# Substitutions in a minibinder against a Listeria DUF1642 protein

The target is a DUF1642 domain-containing protein from Listeria, possibly just one domain of it.

Target sequence: MSSTNIHVVRANGNVEIYAEVKNSFAGAMKVWNSLNAKYDFRDNLFTEFKKTFSSFNKGVYEDFENVVLGSTFDNVIVKKEDIQLLIAAYEKYIDEFDGSNLGLQIEIFRQIENEADAIGIAWCQTSVCDDLWDFGYDEEKDELIPYNIYKGDDHWFLFDNILTKEEQA

Starting binder: SELEEDVDEFFEDVSKKKSKSQIRSFFKQFINSIDNQESLEEFRIILKHIRKNHPEIYELVMSSLSDEAKEKYADIIREAE

Predicted starting complex, target first:
């Protein structure tokens, strides 16, 4: 069973797991299948996913589709100031696609937005890979060392990097 | 082959953080979606090809896989090495 882990970015920079949704029901796989179907990317498995993923920010998708697809990528963060834009994109996605269960993520986004200590949202799919939002295990403390956005250099901010249709044209 | 050409084309833009993010996310979903002999054979071909021609992508994929996944695909991984 694959899951989409939704993380909160804390004010101290730590990225911490906050909630989990079933990948095929309310997570990343739902998004990929919807876009594959809309744009008719059917092919062998590799090429089908290549077309879906490589079309990001290339003038193919609508702006809201780029936002929702981008939220399925590894190492991506949405800043707290952009959460309402994220929610609006998810709401439009639900309206345009048979994707009503993505509303479970919207509920989580609203919860994180209301956290006094939250500065962002991050995602990770876990099935064939361990969660990536850590710096490894601390044997002395018997705990994972959370990834920290002020110490690490692997993350990127979704809304700082999404091009509008005009910029993509 | 067409599959190997698609692999090469996909990885030409691999140097950026976003490209690594996209590639890692892609491989996670590709591998998670393997459910028949055809897609399993695609994985076998792809893994051999990137080991030989795109070692930086091979390392990205291998460093991302859980121990459980490495055990599940141990034969394919051994063949690529």
């Amino acid at each position: 069973m694959s899951s989409t882990n939704i993380h909160v970015v804390r004010a101290n920079g730590n990225v911490e797991i906050y909630a989990e949704v079933k990948n095929s029901f309310a997570g990343a796989m739902k998004v990929w299948n919807s876009l594959n179907a809309k744009y008719d990317f059917r092919d062998n498995l590799f090429t089908e996913f290549k077309k879906t993923f490589s079309s990001f920010n290339k003038g193919v998708y609508e702006d809201f589709e780029n936002v929702v697809l981008g939220s399925t990528f590894d190492n991506v963060i949405v800043k707290k100031e952009d959460i309402q834009l994220l929610i609006a994109a998810y709401e439009k996605y639900i309206d345009e696609f048979d994707g009503s269960n993505l509303g479970l993520q919207i509920e989580i986004f609203r919860q994180i937005e209301n956290e006094a200590d939250a500065i962002g949202i991050a995602w990770c799919q876990t099935s064939v890979c361990d969660d990536l939002w850590d710096f490894g295990y601390d044997e002395e403390k018997d705990e994972l060392i959370p990834y920290n956005i002020y110490k690490g250099d692997d993350h990127w901010f979704l809304f700082d990097n999404i091009l509008t249709k005009e910029e993509q044209a | 082959s067409e599959l190997e050409e698609d692999v090469d084309e996909f990885f030409e833009d691999v140097s950026k953080k976003k490209s690594k993010s996209q590639i890692r996310s892609f491989f996670k979903q590709f591998i998670n979606s393997i459910d028949n002999q055809e897609s399993l054979e695609e994985f076998r071909i792809i893994l051999k090809h990137i080991r030989k021609n795109h070692p930086e992508i091979y390392e990205l994929v291998m460093s991302s896989l859980s121990d459980e996944a490495k055990e599940k695909y141990a034969d394919i991984i051994r063949e690529a090495e």

All structures and effects described here are computed predictions, assessed at the binding interface rather than measured.

## Trial 1: F26→L/Q29→M/L65→R

Binder F26 lies against target F46, F49, K50 and F53, while Q29 meets target W32 and L65 meets V128. What does F26→L/Q29→M/L65→R do?

The variant scores level with the parent sequence, the best design so far, and is not kept. L26 retains the phenylalanine's partners, M29 adds target F49 and F53, and R65 only grazes the V128 loop. Leucine seems tolerable here, though gains and losses may cancel.

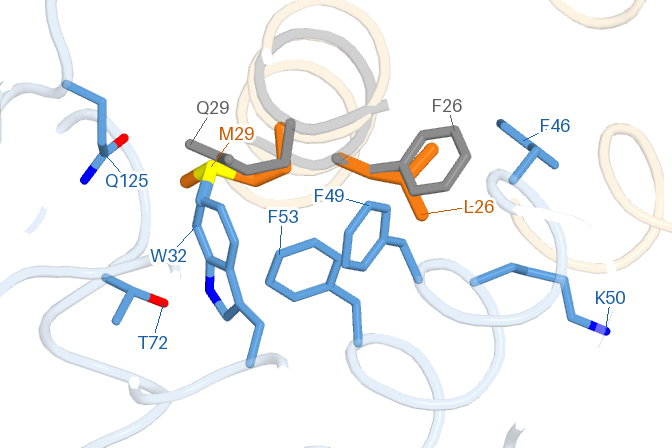
F26→L and Q29→M near target W32, F46, F49 and F53, with old side chains gray, new ones orange and target residues blue. Throughout, dashed lines are the polar contacts of just the one model drawn; the text counts only contacts that most of the models share.

## Trial 2: S66→Y

Binder loop residue S66 hydrogen-bonds to the backbone of target V128 and touches C129. How does S66→Y fare?

Predicted binding is essentially unchanged, so serine stays. Y66 adds contacts with target S127 and keeps the backbone-to-backbone bond to V128, which may matter more than the side chain.

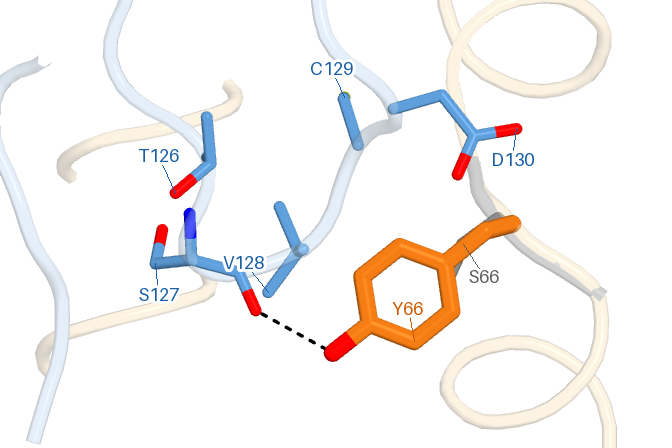
S66→Y beside target S127, V128 and C129.

## Trial 3: K18→Y

Binder K18, in the loop before helix 2, rests against target W156. What follows from K18→Y?

This is a far better predicted binder and becomes the parent sequence. Y18 contacts target F53 and hydrogen-bonds to S54, while binder F10 and F11 gain contact with target F46. Tyrosine probably suits this spot because its ring covers an aromatic surface while its hydroxyl finds a polar partner.

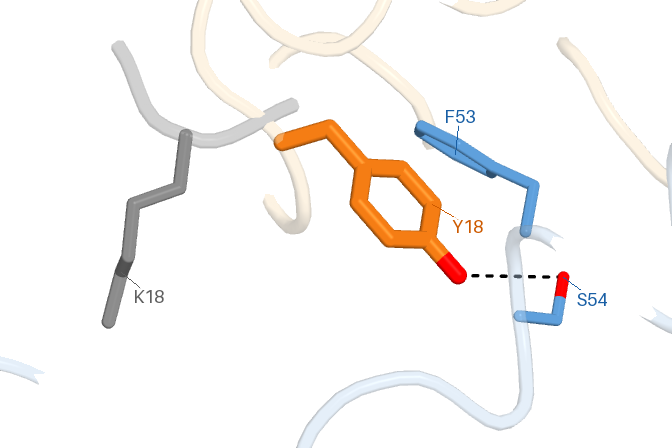
K18→Y near target F53 and S54, with the old binder laid onto the new pose.

## Trial 4: F26→K

From helix 2, binder F26 touches target F46, F49, K50 and F53. What is the effect of F26→K?

It scores far below the parent sequence and is dropped. K26 reaches the same residues and bonds to the backbone of target F46, but binder D6, F10 and F11 lose that ring. Burying a charge among phenylalanines is the likely cost.

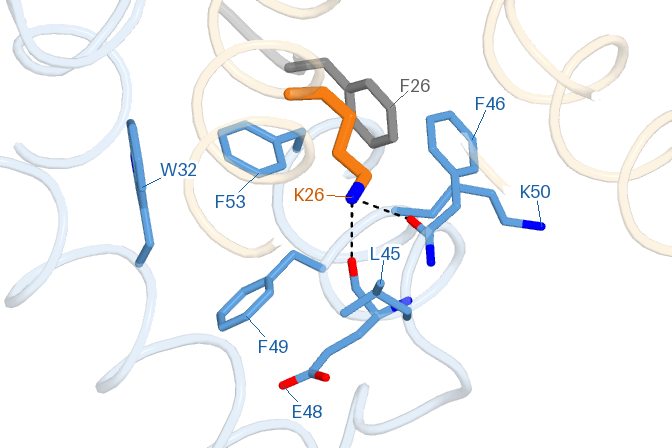
F26→K among target F46, F49, K50 and F53.

## Trial 5: K28→P

Binder K28, in helix 2, forms a salt bridge with target D74, bonds to the Q125 backbone and touches C129. How does K28→P compare?

It is predicted to impair binding greatly, and lysine stays. P28 keeps only C129, and binder Y18 loses target F53 and S54. Proline cannot pair with an acid and probably distorts the helix too.

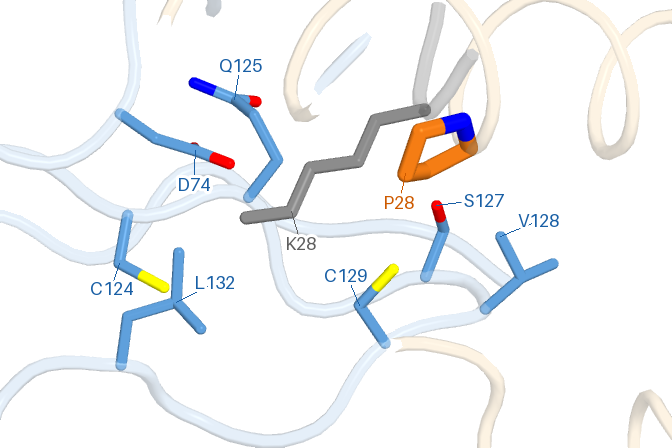
K28→P near target D74, Q125 and C129.

## Trial 6: F10→D/Q29→M/S33→G/I34→L

Binder F10 contacts target F46, K50 and F53, and Q29 contacts W32, F49 and Q125. Binder S33 meets target L45 and F49, while I34 brushes L45. What comes of F10→D/Q29→M/S33→G/I34→L?

The set is much inferior by the score and is discarded. D10 forms a salt bridge with target K50 but loses both rings, and G33 loses F49. M29 trades target Q125 for F53, and L34 changes little. Lost nonpolar coverage is a plausible cause, though no substitution is isolated.

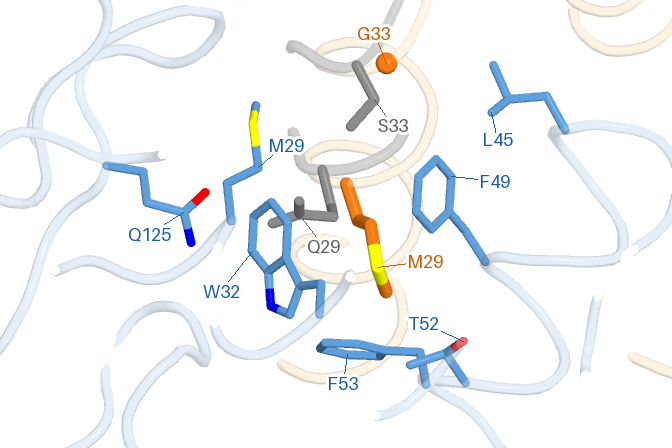
Q29→M and S33→G near target W32, L45, F49 and F53.

## Trial 7: Q22→S

Binder Q22, early in helix 2, touches target F53. Does Q22→S make a difference?

The two score about alike, and glutamine remains. S22 still meets target F53, suggesting that a long side chain is unnecessary. Binder Y18 and S21 lose hydrogen bonds to target S54 and N75 without evident cost.

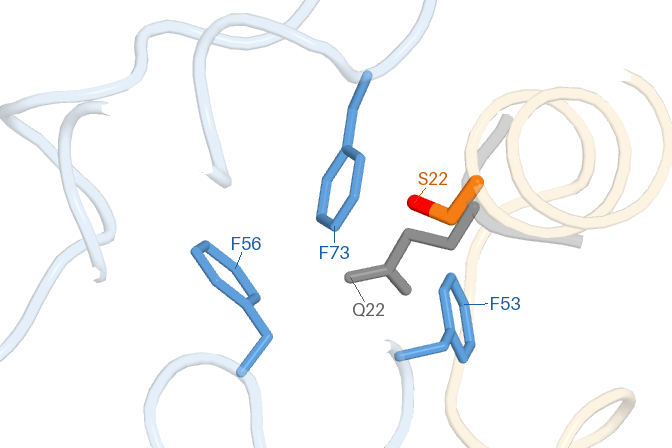
Q22→S beside target F53, F56 and F73.

## Trial 8: S33→A/S64→D/L65→M/S66→T

Binder S33 contacts target L45 and F49. Binder S64 and L65 skim the target's V128 loop, where S66 bonds to the S127 and V128 backbone. How does S33→A/S64→D/L65→M/S66→T perform?

It underperforms badly in silico and is set aside. A33 keeps its partners, and M65 remains peripheral. D64 gains a backbone bond with target D130, while T66 keeps only its backbone-to-backbone bond with V128. Placing an acid beside target D130 may be unfavorable, but the cause is unresolved.

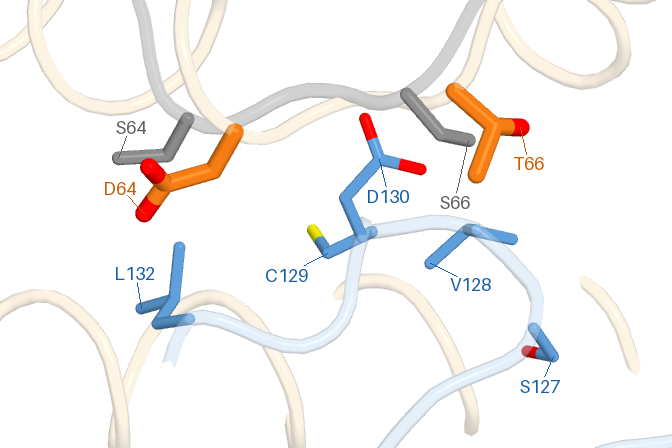
S66→T and S64→D along target S127, V128, C129 and D130.

## Trial 9: F10→Y

In helix 1, binder F10 sits against target F46, K50 and F53. What does the added hydroxyl of F10→Y do?

It yields a poorer predicted binder, so phenylalanine stays. Y10 retains only target K50, and binder Y18 loses F53 and S54. The hydroxyl may fit poorly in this aromatic cluster and shift its neighbors.

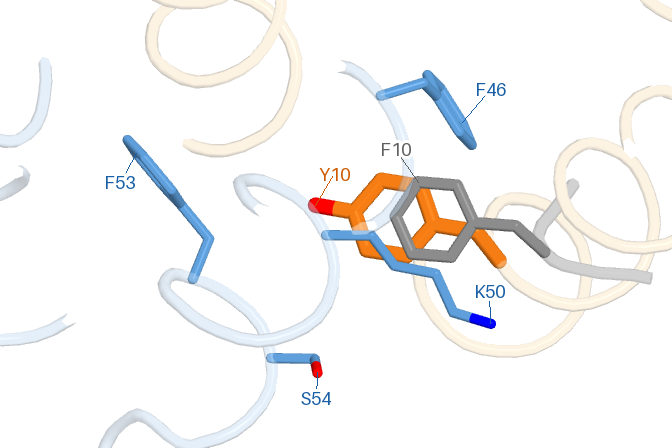
F10→Y near target F46, K50 and F53.

## Trial 10: V7→I/F11→W/S25→H/F26→I

Binder V7 and F11 touch target F46, S25 meets F73 and the D74 backbone, and F26 spans F46, F49, K50 and F53. Where does V7→I/F11→W/S25→H/F26→I land?

It lands far below the parent sequence by the score and is rejected. H25 adds target F53, but I26 keeps only that residue, I7 scarcely reaches F46 and W11 has no lasting contact. Uncovering target F46 is a likely cost of the combination.

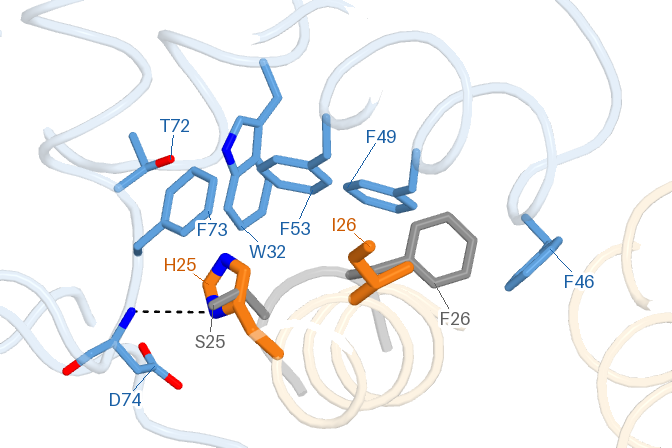
S25→H and F26→I near target F46, F49, F53, F73 and D74.

## Trial 11: F30→I

Binder F30, in helix 2, covers target L45 and F46. How does F30→I change things?

The variant is inferior by the score and is not adopted. I30 keeps both partners and adds target F49, but binder Q29 and N32 lose hydrogen bonds to target Q125, and N32 also to S127. The branched side chain may seat the helix differently.

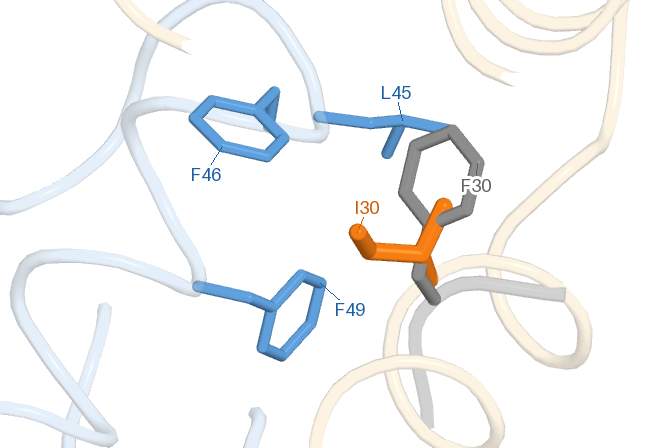
F30→I against target L45, F46 and F49.

## Trial 12: D6→E/S33→A/I46→V/M62→I

Binder D6 touches target F46, bonds to T47 and pairs with K50. Binder S33 meets target L45 and F49, binder I46 meets target F46, and M62 has no steady partner. What results from D6→E/S33→A/I46→V/M62→I?

It outperforms the parent sequence in silico and replaces it. E6 keeps the salt bridge, A33 and V46 keep their partners, and I62 stays off the interface. Binder V14 and F27 gain target F53 and F46, respectively. Glutamate and alanine may favor the helices, but credit belongs to the set, especially since A33 also appears in trial 8.

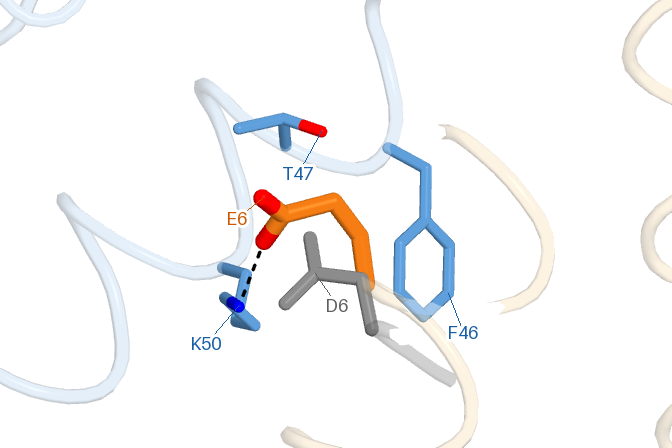
D6→E near target F46, T47 and K50.

## Trial 13: E4→K/I34→V/F43→L

Binder loop residue I34 contacts target L45, whereas E4 and F43 make no steady target contact. What happens with E4→K/I34→V/F43→L?

The set is predicted to improve binding and is carried forward. V34 now only brushes target L45, and K4 and L43 stay off the interface. Binder E6, K28 and N32 gain target F46, V128 and S127, respectively, while other contacts disappear. The effect may be indirect, as the substituted residues' contacts do not explain it.

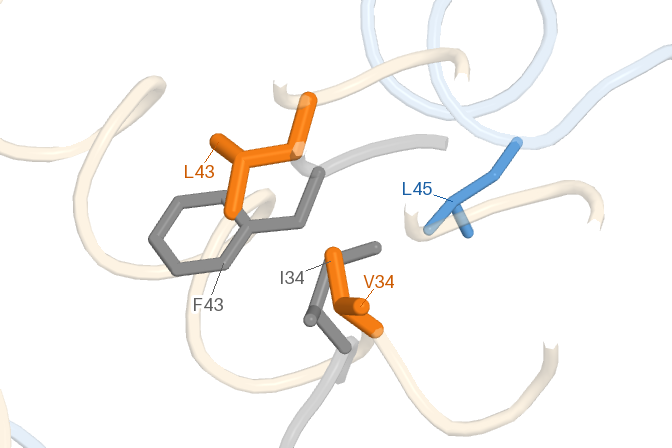
I34→V and F43→L, shown with target L45.

## Trial 14: F27→Q

Binder F27, in helix 2, makes slight contact with target F46. What does F27→Q bring?

The variant is a far poorer predicted binder and is dropped. No reliable bound arrangement emerges. So slight a contact cannot explain this, but the ring may support the binder's own core.

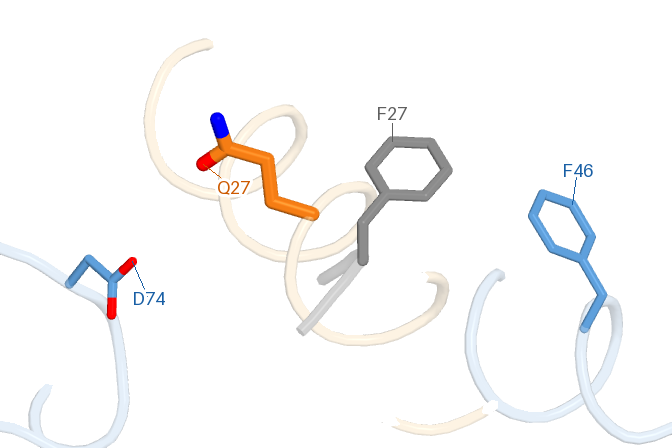
F27→Q near target F46 and D74, with the variant laid onto the earlier design's pose.

## Trial 15: S21→L

Binder S21, at the start of helix 2, touches target N75. How does S21→L score?

It roughly ties with the parent sequence, which stays. L21 keeps target N75 and adds D154, but these polar neighbors probably offer leucine little reward.

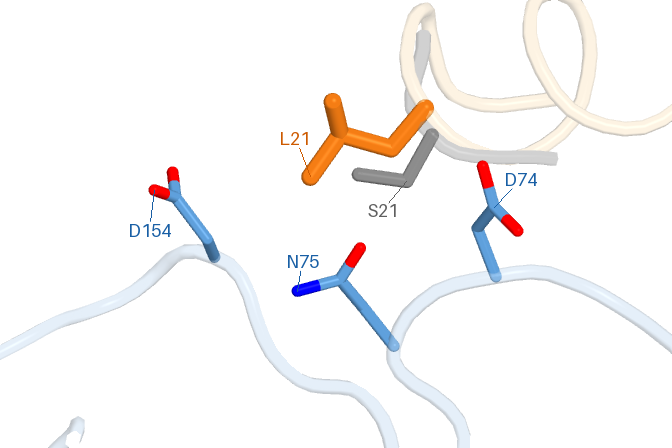
S21→L beside target D74, N75 and D154.

## Trial 16: E6→V/F26→D/F30→L

Binder E6 touches target F46 and pairs with K50. Binder F26 contacts both, plus target W32, F49 and F53, while F30 covers L45 and F46. What is predicted for E6→V/F26→D/F30→L?

It scores far below the parent sequence and is discarded. The complex cannot be modelled with confidence. A buried charge at binder position 26 is a suspect, as in trial 4, though the other substitutions may contribute.

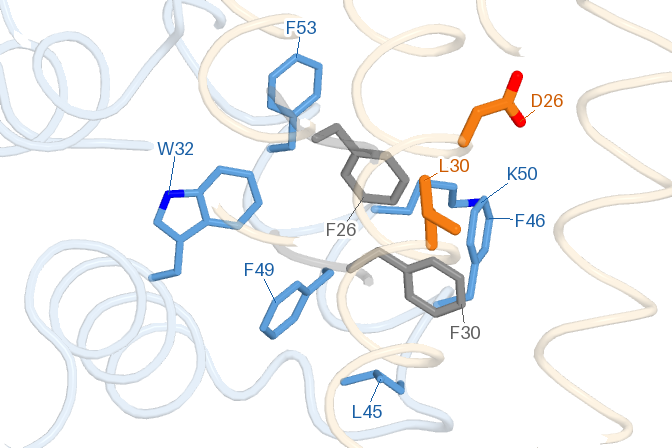
F26→D and F30→L near target L45, F46, F49 and F53, with the variant laid onto the earlier design's pose.

## Trial 17: D13→N/K28→A/F30→N/E42→I

Binder D13 has no steady partner, K28 pairs with target D74, and F30 covers target L45 and F46. From helix 3, binder E42 bonds to the backbone of target L45 and F46. How does D13→N/K28→A/F30→N/E42→I turn out?

It underperforms heavily in silico and is not kept. Its placement on the target is too uncertain to read contacts from. Removing charged anchors and an aromatic ring together probably costs too much, though their shares are unknown.

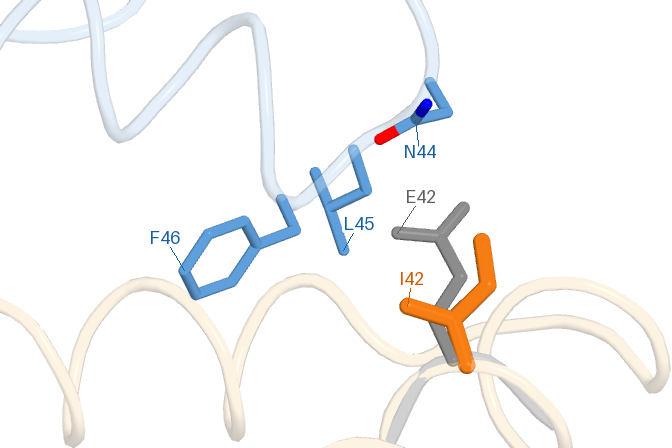
E42→I near target N44, L45 and F46, with the variant laid onto the earlier design's pose.

## The final design

The best design comes from trial 13 and carries E4→K/D6→E/K18→Y/S33→A/I34→V/F43→L/I46→V/M62→I. It scores far above the starting binder, with a confidently predicted interface.

Final binder: SELKEEVDEFFEDVSKKYSKSQIRSFFKQFINAVDNQESLEELRIVLKHIRKNHPEIYELVISSLSDEAKEKYADIIREAE

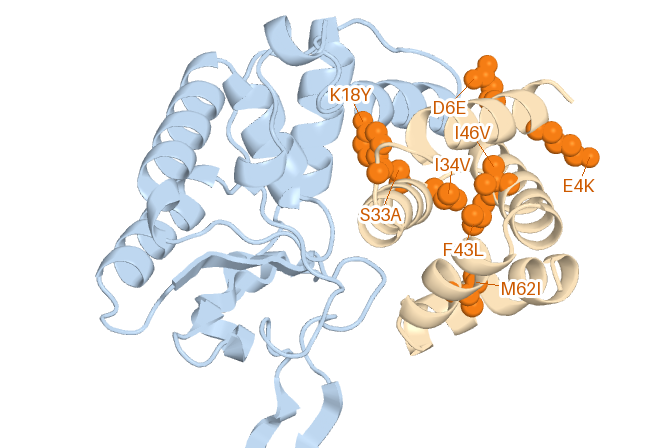
The final complex, with the target pale blue, the binder pale orange and side chains that differ from the start as orange spheres.

## What this target wants from a binder

The predictions favor nonpolar coverage of target W32, L45, F46, F49 and F53. Binder F10, F26 and F30 carry much of it, with phenylalanine preferred over tyrosine at 10 and isoleucine at 30. Leucine at 26 appears tolerable in one combination. Tyrosine at binder position 18, reaching target F53 and S54, gives the only large predicted gain from a single substitution. Binder F27 is worth keeping despite its slight contact.

Around this patch, the favored design pairs binder E6 and E9 with target K50, and binder R24 and K28 with target D74. Binder E42 bonds to the target backbone at L45 and F46, and the backbone of binder S66 to target V128. Most of these polar contacts are not tested individually. Binder positions 21, 22 and 66 each accept the single substitution tried.

The predictions argue against charge at binder position 26, proline at 28 and a polar replacement at 27. Extra contacts alone do not ensure better predicted binding, particularly when the aromatic cluster or its surrounding hydrogen bonds are disturbed.